Target, the bacterial small ribosomal subunit protein bS18: MAKTGYRRFRPRVKVCYFCKEKIEEIDYKDVETLKKFLTPRGKILPRRNTGVCAKHQRQLARAIKRAREMALLPYIVY

Starting antibody Fv, with its heavy (HC) and light (LC) chains each numbered sequentially: VH: EVQLVESGGGLVQPGGSLRLSCAASGFTFNTYTINWVRQAPGKGLEWVGQIIVWKEISTTHYAESVKGRFTISRDDSKNSLYLQMNSLKTEDTAVYYCARNVFGRHGLTEYWGQGTTVTVSS VL: DIVMTQTPLSLSVTPGQPASISCKSSQSRVDSDGSLYINWVLQKPGQSPQRLIYEASKRDSGVPDRFSGSGSGTDFTLKISRVEAEDVGVYYCMQVPGGWTFGQGTKLEIK

Computed backbone of the complex, before any changes:
């Protein structure tokens, strides 16, 4: 929650989690890792919120899509 | 050790109802998927349905042969799932298995229970 | 709906000899990235099913390397390079997305 009258500044994550962890390929079966990048309702968090690099963001989106197709994660619930 | 135990099987007449349980022990996860699979005597494996649990949210899917008659539900306090079977038919006679997938960085581990037998007969 | 068709439905093999089981799907569920969603499952006599192969070609932990899976599109194969007595049982291919779809099963026996 941001207070009224205060300048809110969200620190940007400067280091891609997957680059830092030296992960070359994101595995759709590693649901514990994937869910770190999902909202509570299962939407993929945007790069500005996570600092994931463009390369890994494409892999992450693909991995989450595969996990949903394999019934490891549900589709977004409203 | 990780275990899945099905229970609740028995003899029931056509049109009757039965509730199967799938109890898990040796692990607890806040995101998981359970599939129900059945096997009629002398026949192959047939998928019945699945539940995907995401924290407090869950979604279910069913085979056409059981849709509208079978319902999968959960009881997180007992780390258990149920298969409610209504309007049973003789073709529902089978051993019923639950199978659980456990997620990991190095693969997807799959656990199966021992099965519970349902007999639907006049 | 997808149909998974296995051939042969029964196989009798001398110990030490190879075995091969074919699985054909009526349509592919390969995503835009070419990923394969085919598993092979073994049910030994009197036992619950157990997965052997996932993603068409990857062995589960503890599965001997004499088991290998291959294939693409709609055509998939499970091979056992040298059959052993412990390999007896019924082998199922299956496709995962949209609810699990099993083939009819292939019974492997030792002669």
């Amino acid at each position: 929650m941001a207070k009224t009258g205060y300048r809110r500044f969200r620190p940007r994550v400067k280091v891609c989690y997957f680059c830092k962890e030296k992960i070359e390929e994101i595995d759709y079966k590693d649901v514990e890792t994937l869910k770190k990048f999902l909202t509570p309702r299962g939407k993929i968090l945007p790069r500005r919120n996570t600092g994931v690099c463009a390369k890994h963001q494409r892999q992450l989106a693909r991995a989450i899509k595969r996990a949903r197709e394999m019934a490891l994660l549900p589709y977004i619930v409203y | 050790e990780v275990q899945l135990v099905e229970s609740g099987g028995g003899l029931v007449q056509p049109g009757g109802s039965l509730r199967l349980s799938c109890a898990a022990s040796g692990f607890t996860f806040n995101t998981y998927t359970i599939n129900w699979v059945r096997q009629a005597p002398g026949k192959g494996l047939e998928w019945v349905g699945q539940i995907i649990v995401w924290k407090e949210i869950s979604t279910t899917h069913y085979a056409e042969s059981v849709k509208g008659r079978f319902t999968i539900s959960r009881d997180d306090s007992k780390n258990s799932l149920y298969l409610q079977m209504n309007s049973l038919k003789t073709e529902d006679t089978a051993v019923y298995y639950c199978a659980r997938n456990v997620f990991g960085r190095h693969g997807l581990t799959e656990y199966w229970g021992q099965g519970t037998t349902v007999t639907v007969s006049s | 709906d997808i149909v998974m068709t296995q051939t042969p439905l029964s196989l009798s093999v001398t110990p030490g000899q190879p075995a091969s089981i074919s699985c054909k799907s009526s349509q592919s569920r390969v995503d835009s990235d070419g990923s394969l969603y085919i598993n092979w499952v073994l049910q030994k006599p009197g036992q619950s099913p157990q997965r052997l192969i996932y993603e068409a070609s990857k062995r589960d932990s503890g599965v001997p390397d004499r088991f290998s899976g291959s294939g693409s599109g709609t055509d998939f194969t499970l091979k056992i390079s040298r059959v052993e007595a412990e390999d007896v049982g019924v082998y199922y291919c299956m496709q995962v997305p949209g609810g699990w779809t099993f083939g009819q099963g292939t019974k492997l026996e030792i002669k």

All structures and outcomes here were computed, not measured.

The first variant combined HC T33->H and HC R105->K. The threonine had hydrogen-bonded to the backbone of target A71, while the arginine had formed a salt bridge with target D30 and a hydrogen bond with target T33. The variant was expected to bind more weakly than the starting design. The histidine lay against target L72, the lysine found no lasting partner, and HC G104 lost its backbone bond to target K29. The missing polar links probably explained the decline.

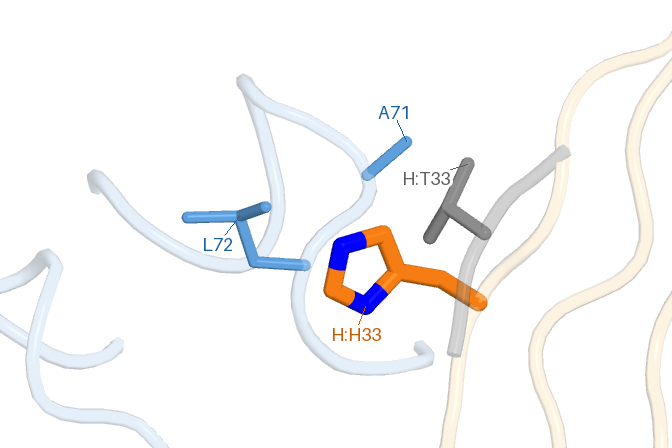
HC T33->H near target A71 and L72, with the old side chain gray, the new one orange and target residues blue. In every panel, a dashed line is a polar contact in that particular model; the text goes by what most predictions agree on, which may be fewer bonds.

HC I57->F replaced a residue resting on target V77, and HC H106->G one without a stable contact. Predicted binding improved, making this the best design so far. The phenylalanine reached target R41 as well as V77. That broader packing, or the glycine's flexibility, may have outweighed the polar links lost at HC G104 and HC R105.

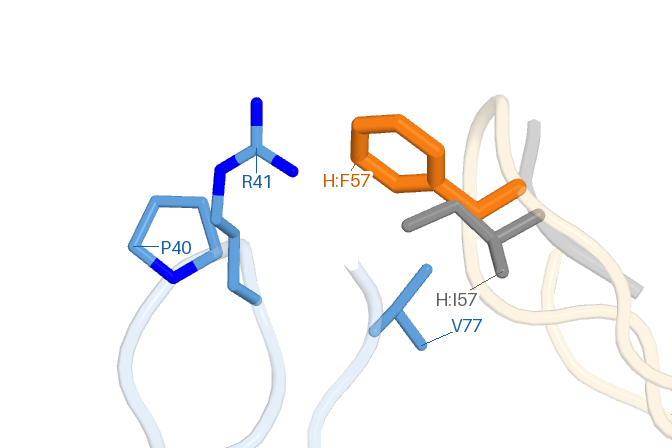
HC I57->F with target P40, R41 and V77.

Next came HC I52->L and LC Y37->L. The isoleucine had touched target A71, L73 and P74, and the tyrosine had hydrogen-bonded to target E69 while covering M70. Modelled binding was weaker than that of the best design so far. Both leucines kept those packing partners, but the bond to E69 disappeared. Losing the broad aromatic ring was one plausible cause.

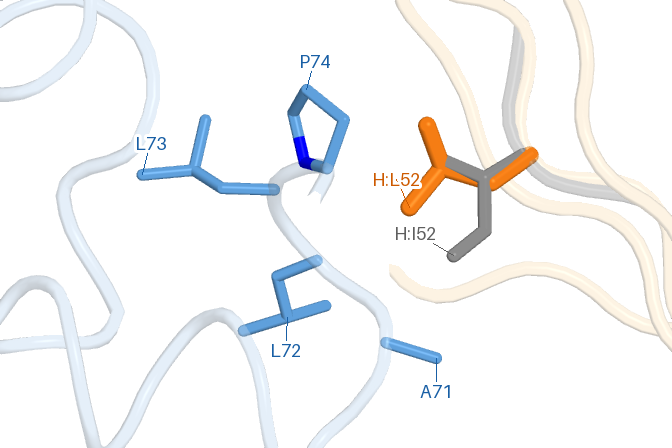
HC I52->L with target A71, L72, L73 and P74.

HC F103->N and LC V96->M replaced a ring lying against target K29 and D30 and a valine touching target M70. This variant was expected to bind less tightly. The asparagine met target V31 and L72 instead, while the methionine stayed on M70. The longer LC side chain may have fitted poorly, though the contacts did not single out either swap.

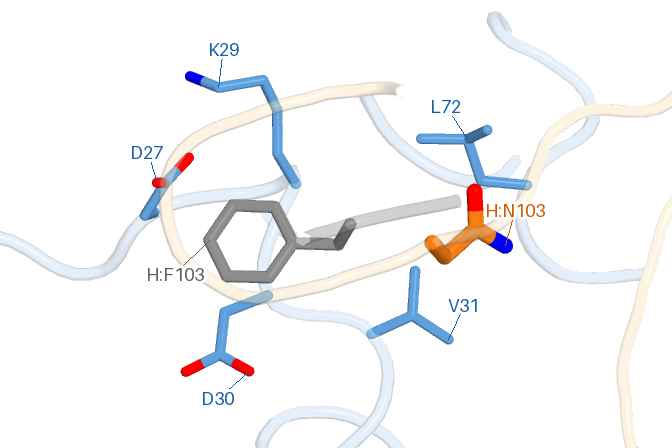
HC F103->N with target K29, D30, V31 and L72.

HC F57->I, at the contact with target R41 and V77, was paired with LC Y37->F, at the contact with target E69 and M70. Predicted binding worsened. The isoleucine reached only V77, and the new LC ring touched target R66 and M70 but lacked the hydroxyl to bond with E69. Reduced packing against R41 was a likely contributor.

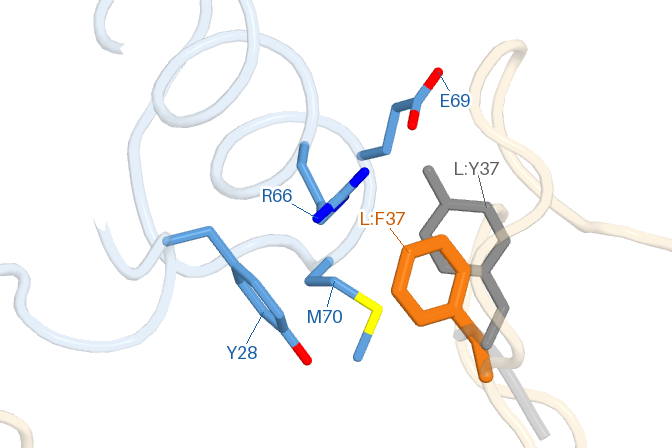
LC Y37->F with target Y28, R66, E69 and M70.

HC F57->L again replaced the ring on target R41 and V77, this time alongside LC V96->F at target M70. Computed binding was far weaker than that of the best design so far. The leucine kept only V77, and the phenylalanine gained no partner beyond M70. Crowding at LC 96 may have compounded the loss of R41.

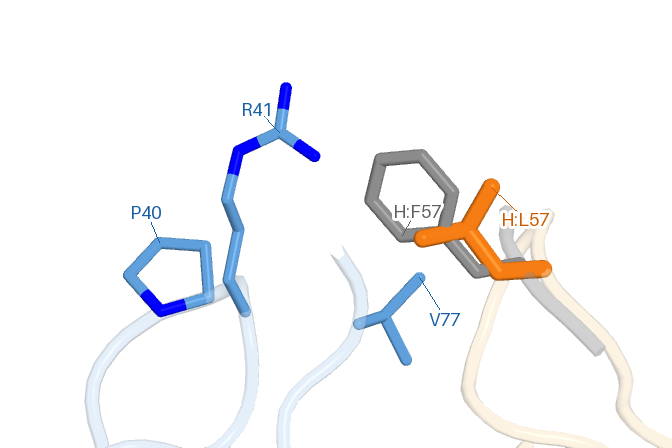
HC F57->L with target P40, R41 and V77.

LC Y37->I and LC P97->H changed the tyrosine on target E69 and M70 and a proline that grazed E69. The variant was expected to bind much more weakly. The isoleucine touched target Y28 and M70 with no bond to E69, and the histidine also met M70. A branched side chain may have been a poor substitute for a flat ring, and removing proline may have loosened the loop.

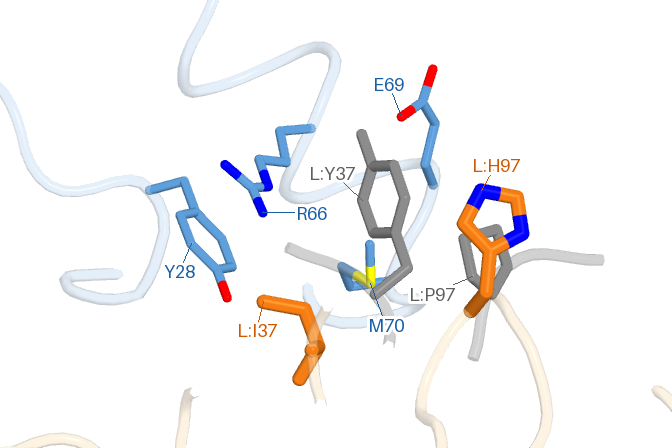
LC Y37->I and LC P97->H with target Y28, R66, E69 and M70.

HC Q50->A shortened a residue that brushed target A71, and HC F103->L replaced the ring on target K29 and D30. Predicted binding declined. The alanine had no lasting contact, and the leucine settled against target V31. These small changes did not clearly explain the result.

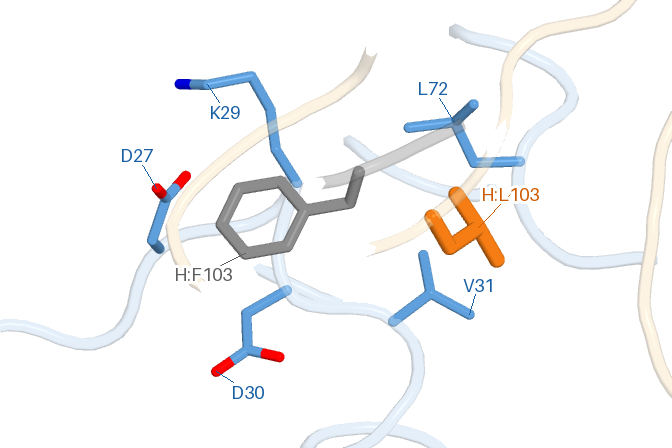
HC F103->L with target K29, D30, V31 and L72.

HC F103->G removed that same ring from target K29 and D30, while LC S35->F replaced a serine with no stable partner. Modelled binding was stronger than that of the best design so far, and both swaps were carried forward. LC F35 lay against target Y28, R66 and M70, whereas the glycine only skimmed target K29 and V31. HC G104 regained its backbone bond to K29 and LC D31 formed a salt bridge with R66, although LC Y37 lost its hydrogen bond to target E69 and LC E55 its salt bridge to K29. The new aromatic packing and a more pliable HC loop could both have helped.

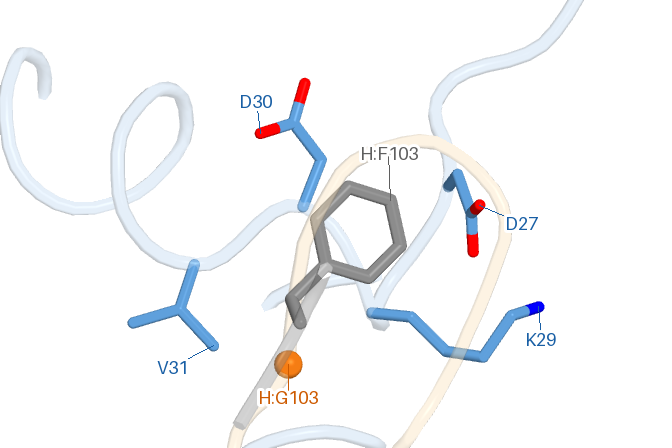
HC F103->G with target D27, K29, D30 and V31.

HC T31->D altered a contact with target K35, and LC Y54->F a framework residue lightly touching target Y28 and K29. The variant was expected to bind about as tightly as the best design so far and was not kept. The aspartate formed a salt bridge with K35, and the phenylalanine rested on K29. Losses elsewhere, including the hydrogen bond from HC N30 to K35, may have cancelled these gains.

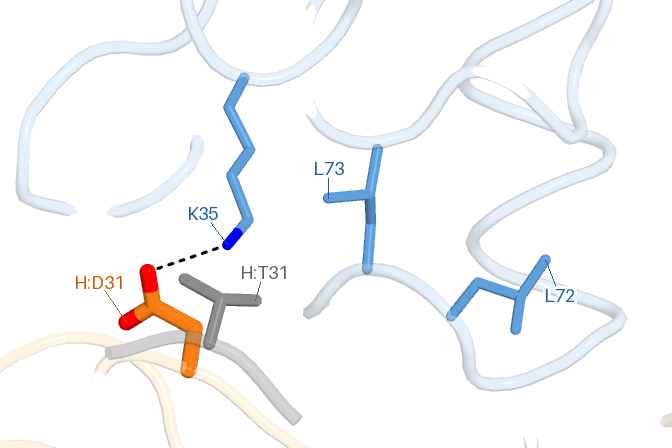
HC T31->D with target K35, L72 and L73.

HC T33->I and LC D33->P replaced a threonine bonded to the target A71 backbone and an aspartate that touched target R62 and paired with R66. Predicted binding worsened. The isoleucine touched target A71 and L72 without a hydrogen bond, and the proline hardly reached R66. Nonpolar contact apparently could not make up for the two polar links.

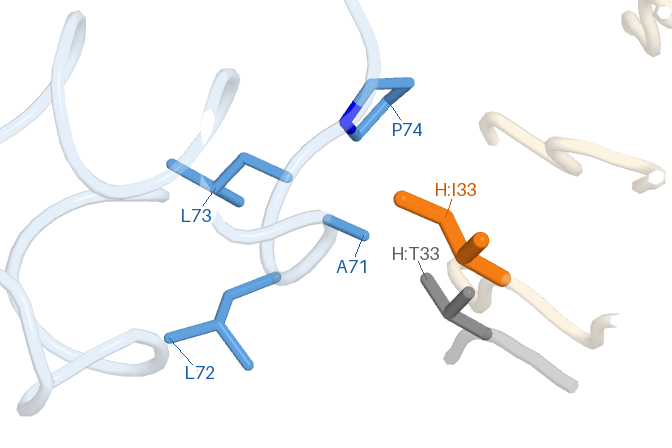
HC T33->I with target A71, L72, L73 and P74.

HC F29->Y changed a residue then lacking a stable contact, and LC Y37->F the ring on target E69 and M70. Computed binding was on par with that of the best design so far, which stayed unchanged. The new tyrosine found no partner, and the phenylalanine kept both contacts. With the hydrogen bond to E69 already absent, the ring alone seemed sufficient.

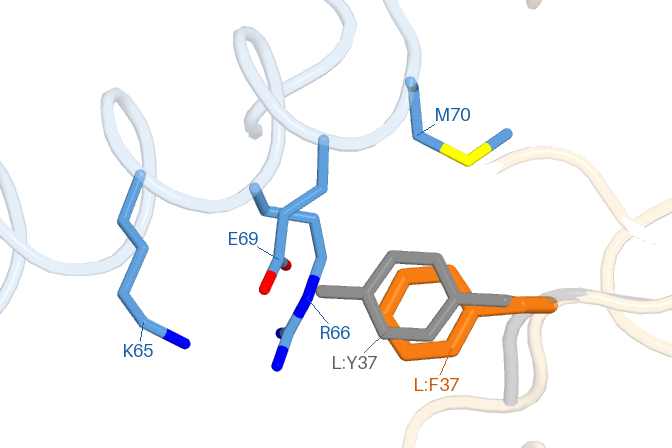
LC Y37->F with target K65, R66, E69 and M70.

LC Y37->N removed the ring from target E69 and M70, while LC E55->L replaced a glutamate hydrogen-bonded to target Y28. This variant was expected to bind far more weakly. The asparagine kept only M70, the leucine touched Y28 without bonding, and LC F35 lost contact with M70. Together the swaps probably undermined both packing and polar anchoring on this patch.

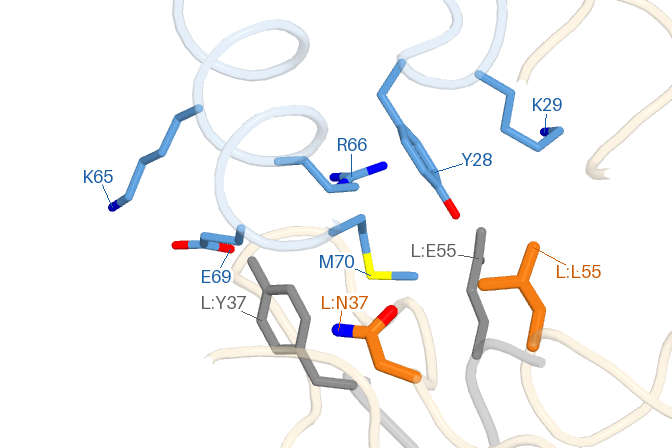
LC Y37->N and LC E55->L with target Y28, K29, R66, E69 and M70.

HC W54->F came with HC V102->E. The tryptophan had touched target K35, L38, P40, G42, L73 and P74 and bonded to the P40 backbone, while the valine had no stable partner. Predicted binding improved, and both swaps were kept. The phenylalanine retained those neighbors without the hydrogen bond, and the glutamate just grazed target L72. HC I52 gained contact with L73 and HC F57 with P74, so the smaller ring may have let the loop settle closer, although neither swap was tested alone.

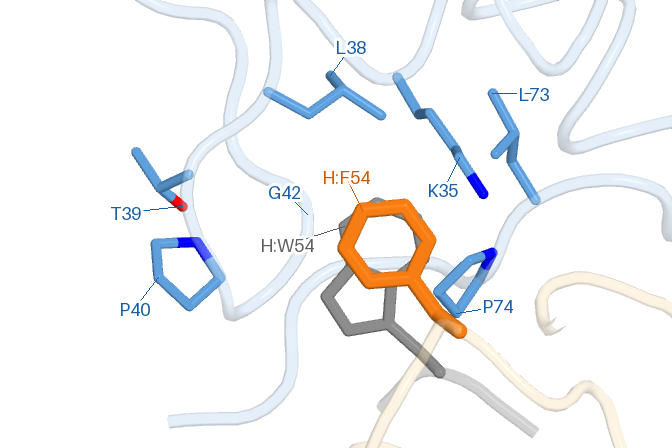
HC W54->F with target K35, L38, P40, G42, L73 and P74.

HC N30->Y replaced an asparagine hydrogen-bonded to target K35, and HC G107->D a glycine at the edge of target K29. Modelled binding was weaker than that of the best design so far. Each new side chain merely brushed its lysine, so the likely cost was a lost hydrogen bond with no salt bridge in return.

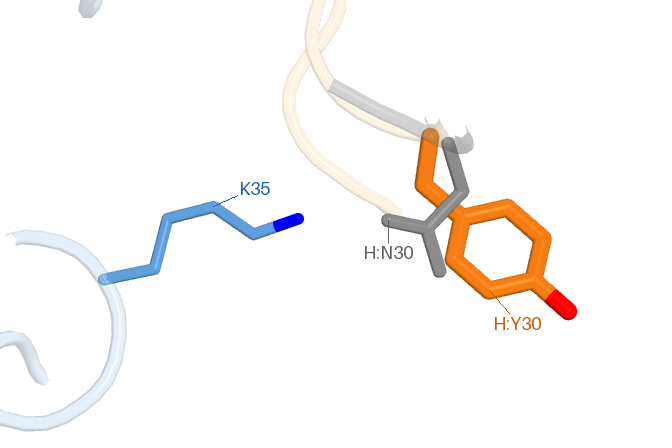
HC N30->Y with target K35.

The overall best design carried HC W54->F, HC I57->F, HC V102->E, HC F103->G, HC H106->G and LC S35->F. It was predicted to bind far better than the start, with a confidently modelled interface.

Its sequence: VH: EVQLVESGGGLVQPGGSLRLSCAASGFTFNTYTINWVRQAPGKGLEWVGQIIVFKEFSTTHYAESVKGRFTISRDDSKNSLYLQMNSLKTEDTAVYYCARNEGGRGGLTEYWGQGTTVTVSS VL: DIVMTQTPLSLSVTPGQPASISCKSSQSRVDSDGFLYINWVLQKPGQSPQRLIYEASKRDSGVPDRFSGSGSGTDFTLKISRVEAEDVGVYYCMQVPGGWTFGQGTKLEIK

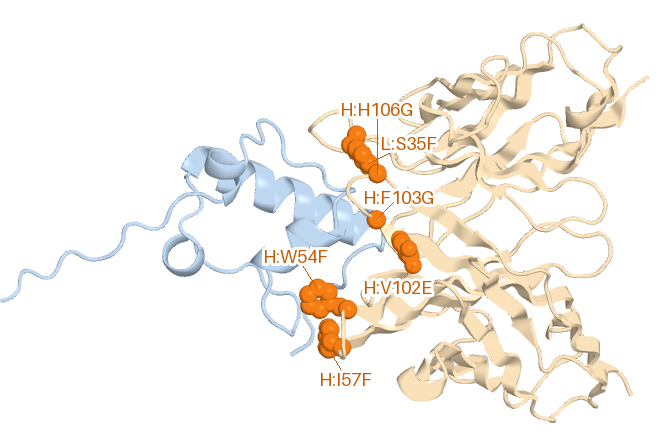
The final complex, with the target pale blue, the binder pale orange and side chains that differ from the start as orange spheres.

Against this target, the predictions favored aromatic rings on two patches. On one, HC F54 and HC F57, beside HC I52, covered the surface around target L38, P40, R41, L73, P74 and V77. On the other, LC F35 and a tyrosine or phenylalanine at LC 37 covered target Y28, R66, E69 and M70. Around these, the predictions favored polar anchors: HC T33 for the target A71 backbone, HC N30 for target K35, LC E55 for target Y28, and LC D31 and LC D33 for the basic patch at target R62 and R66. A glycine-rich loop placed the HC G104 backbone on target K29 and HC R105 on target D30.

Because swaps came in pairs, each single-position preference remained an inference. The predictions argued against trading those polar anchors for packing alone, removing the ring at HC 57 or LC 37, and enlarging LC V96 or LC P97 beside target M70.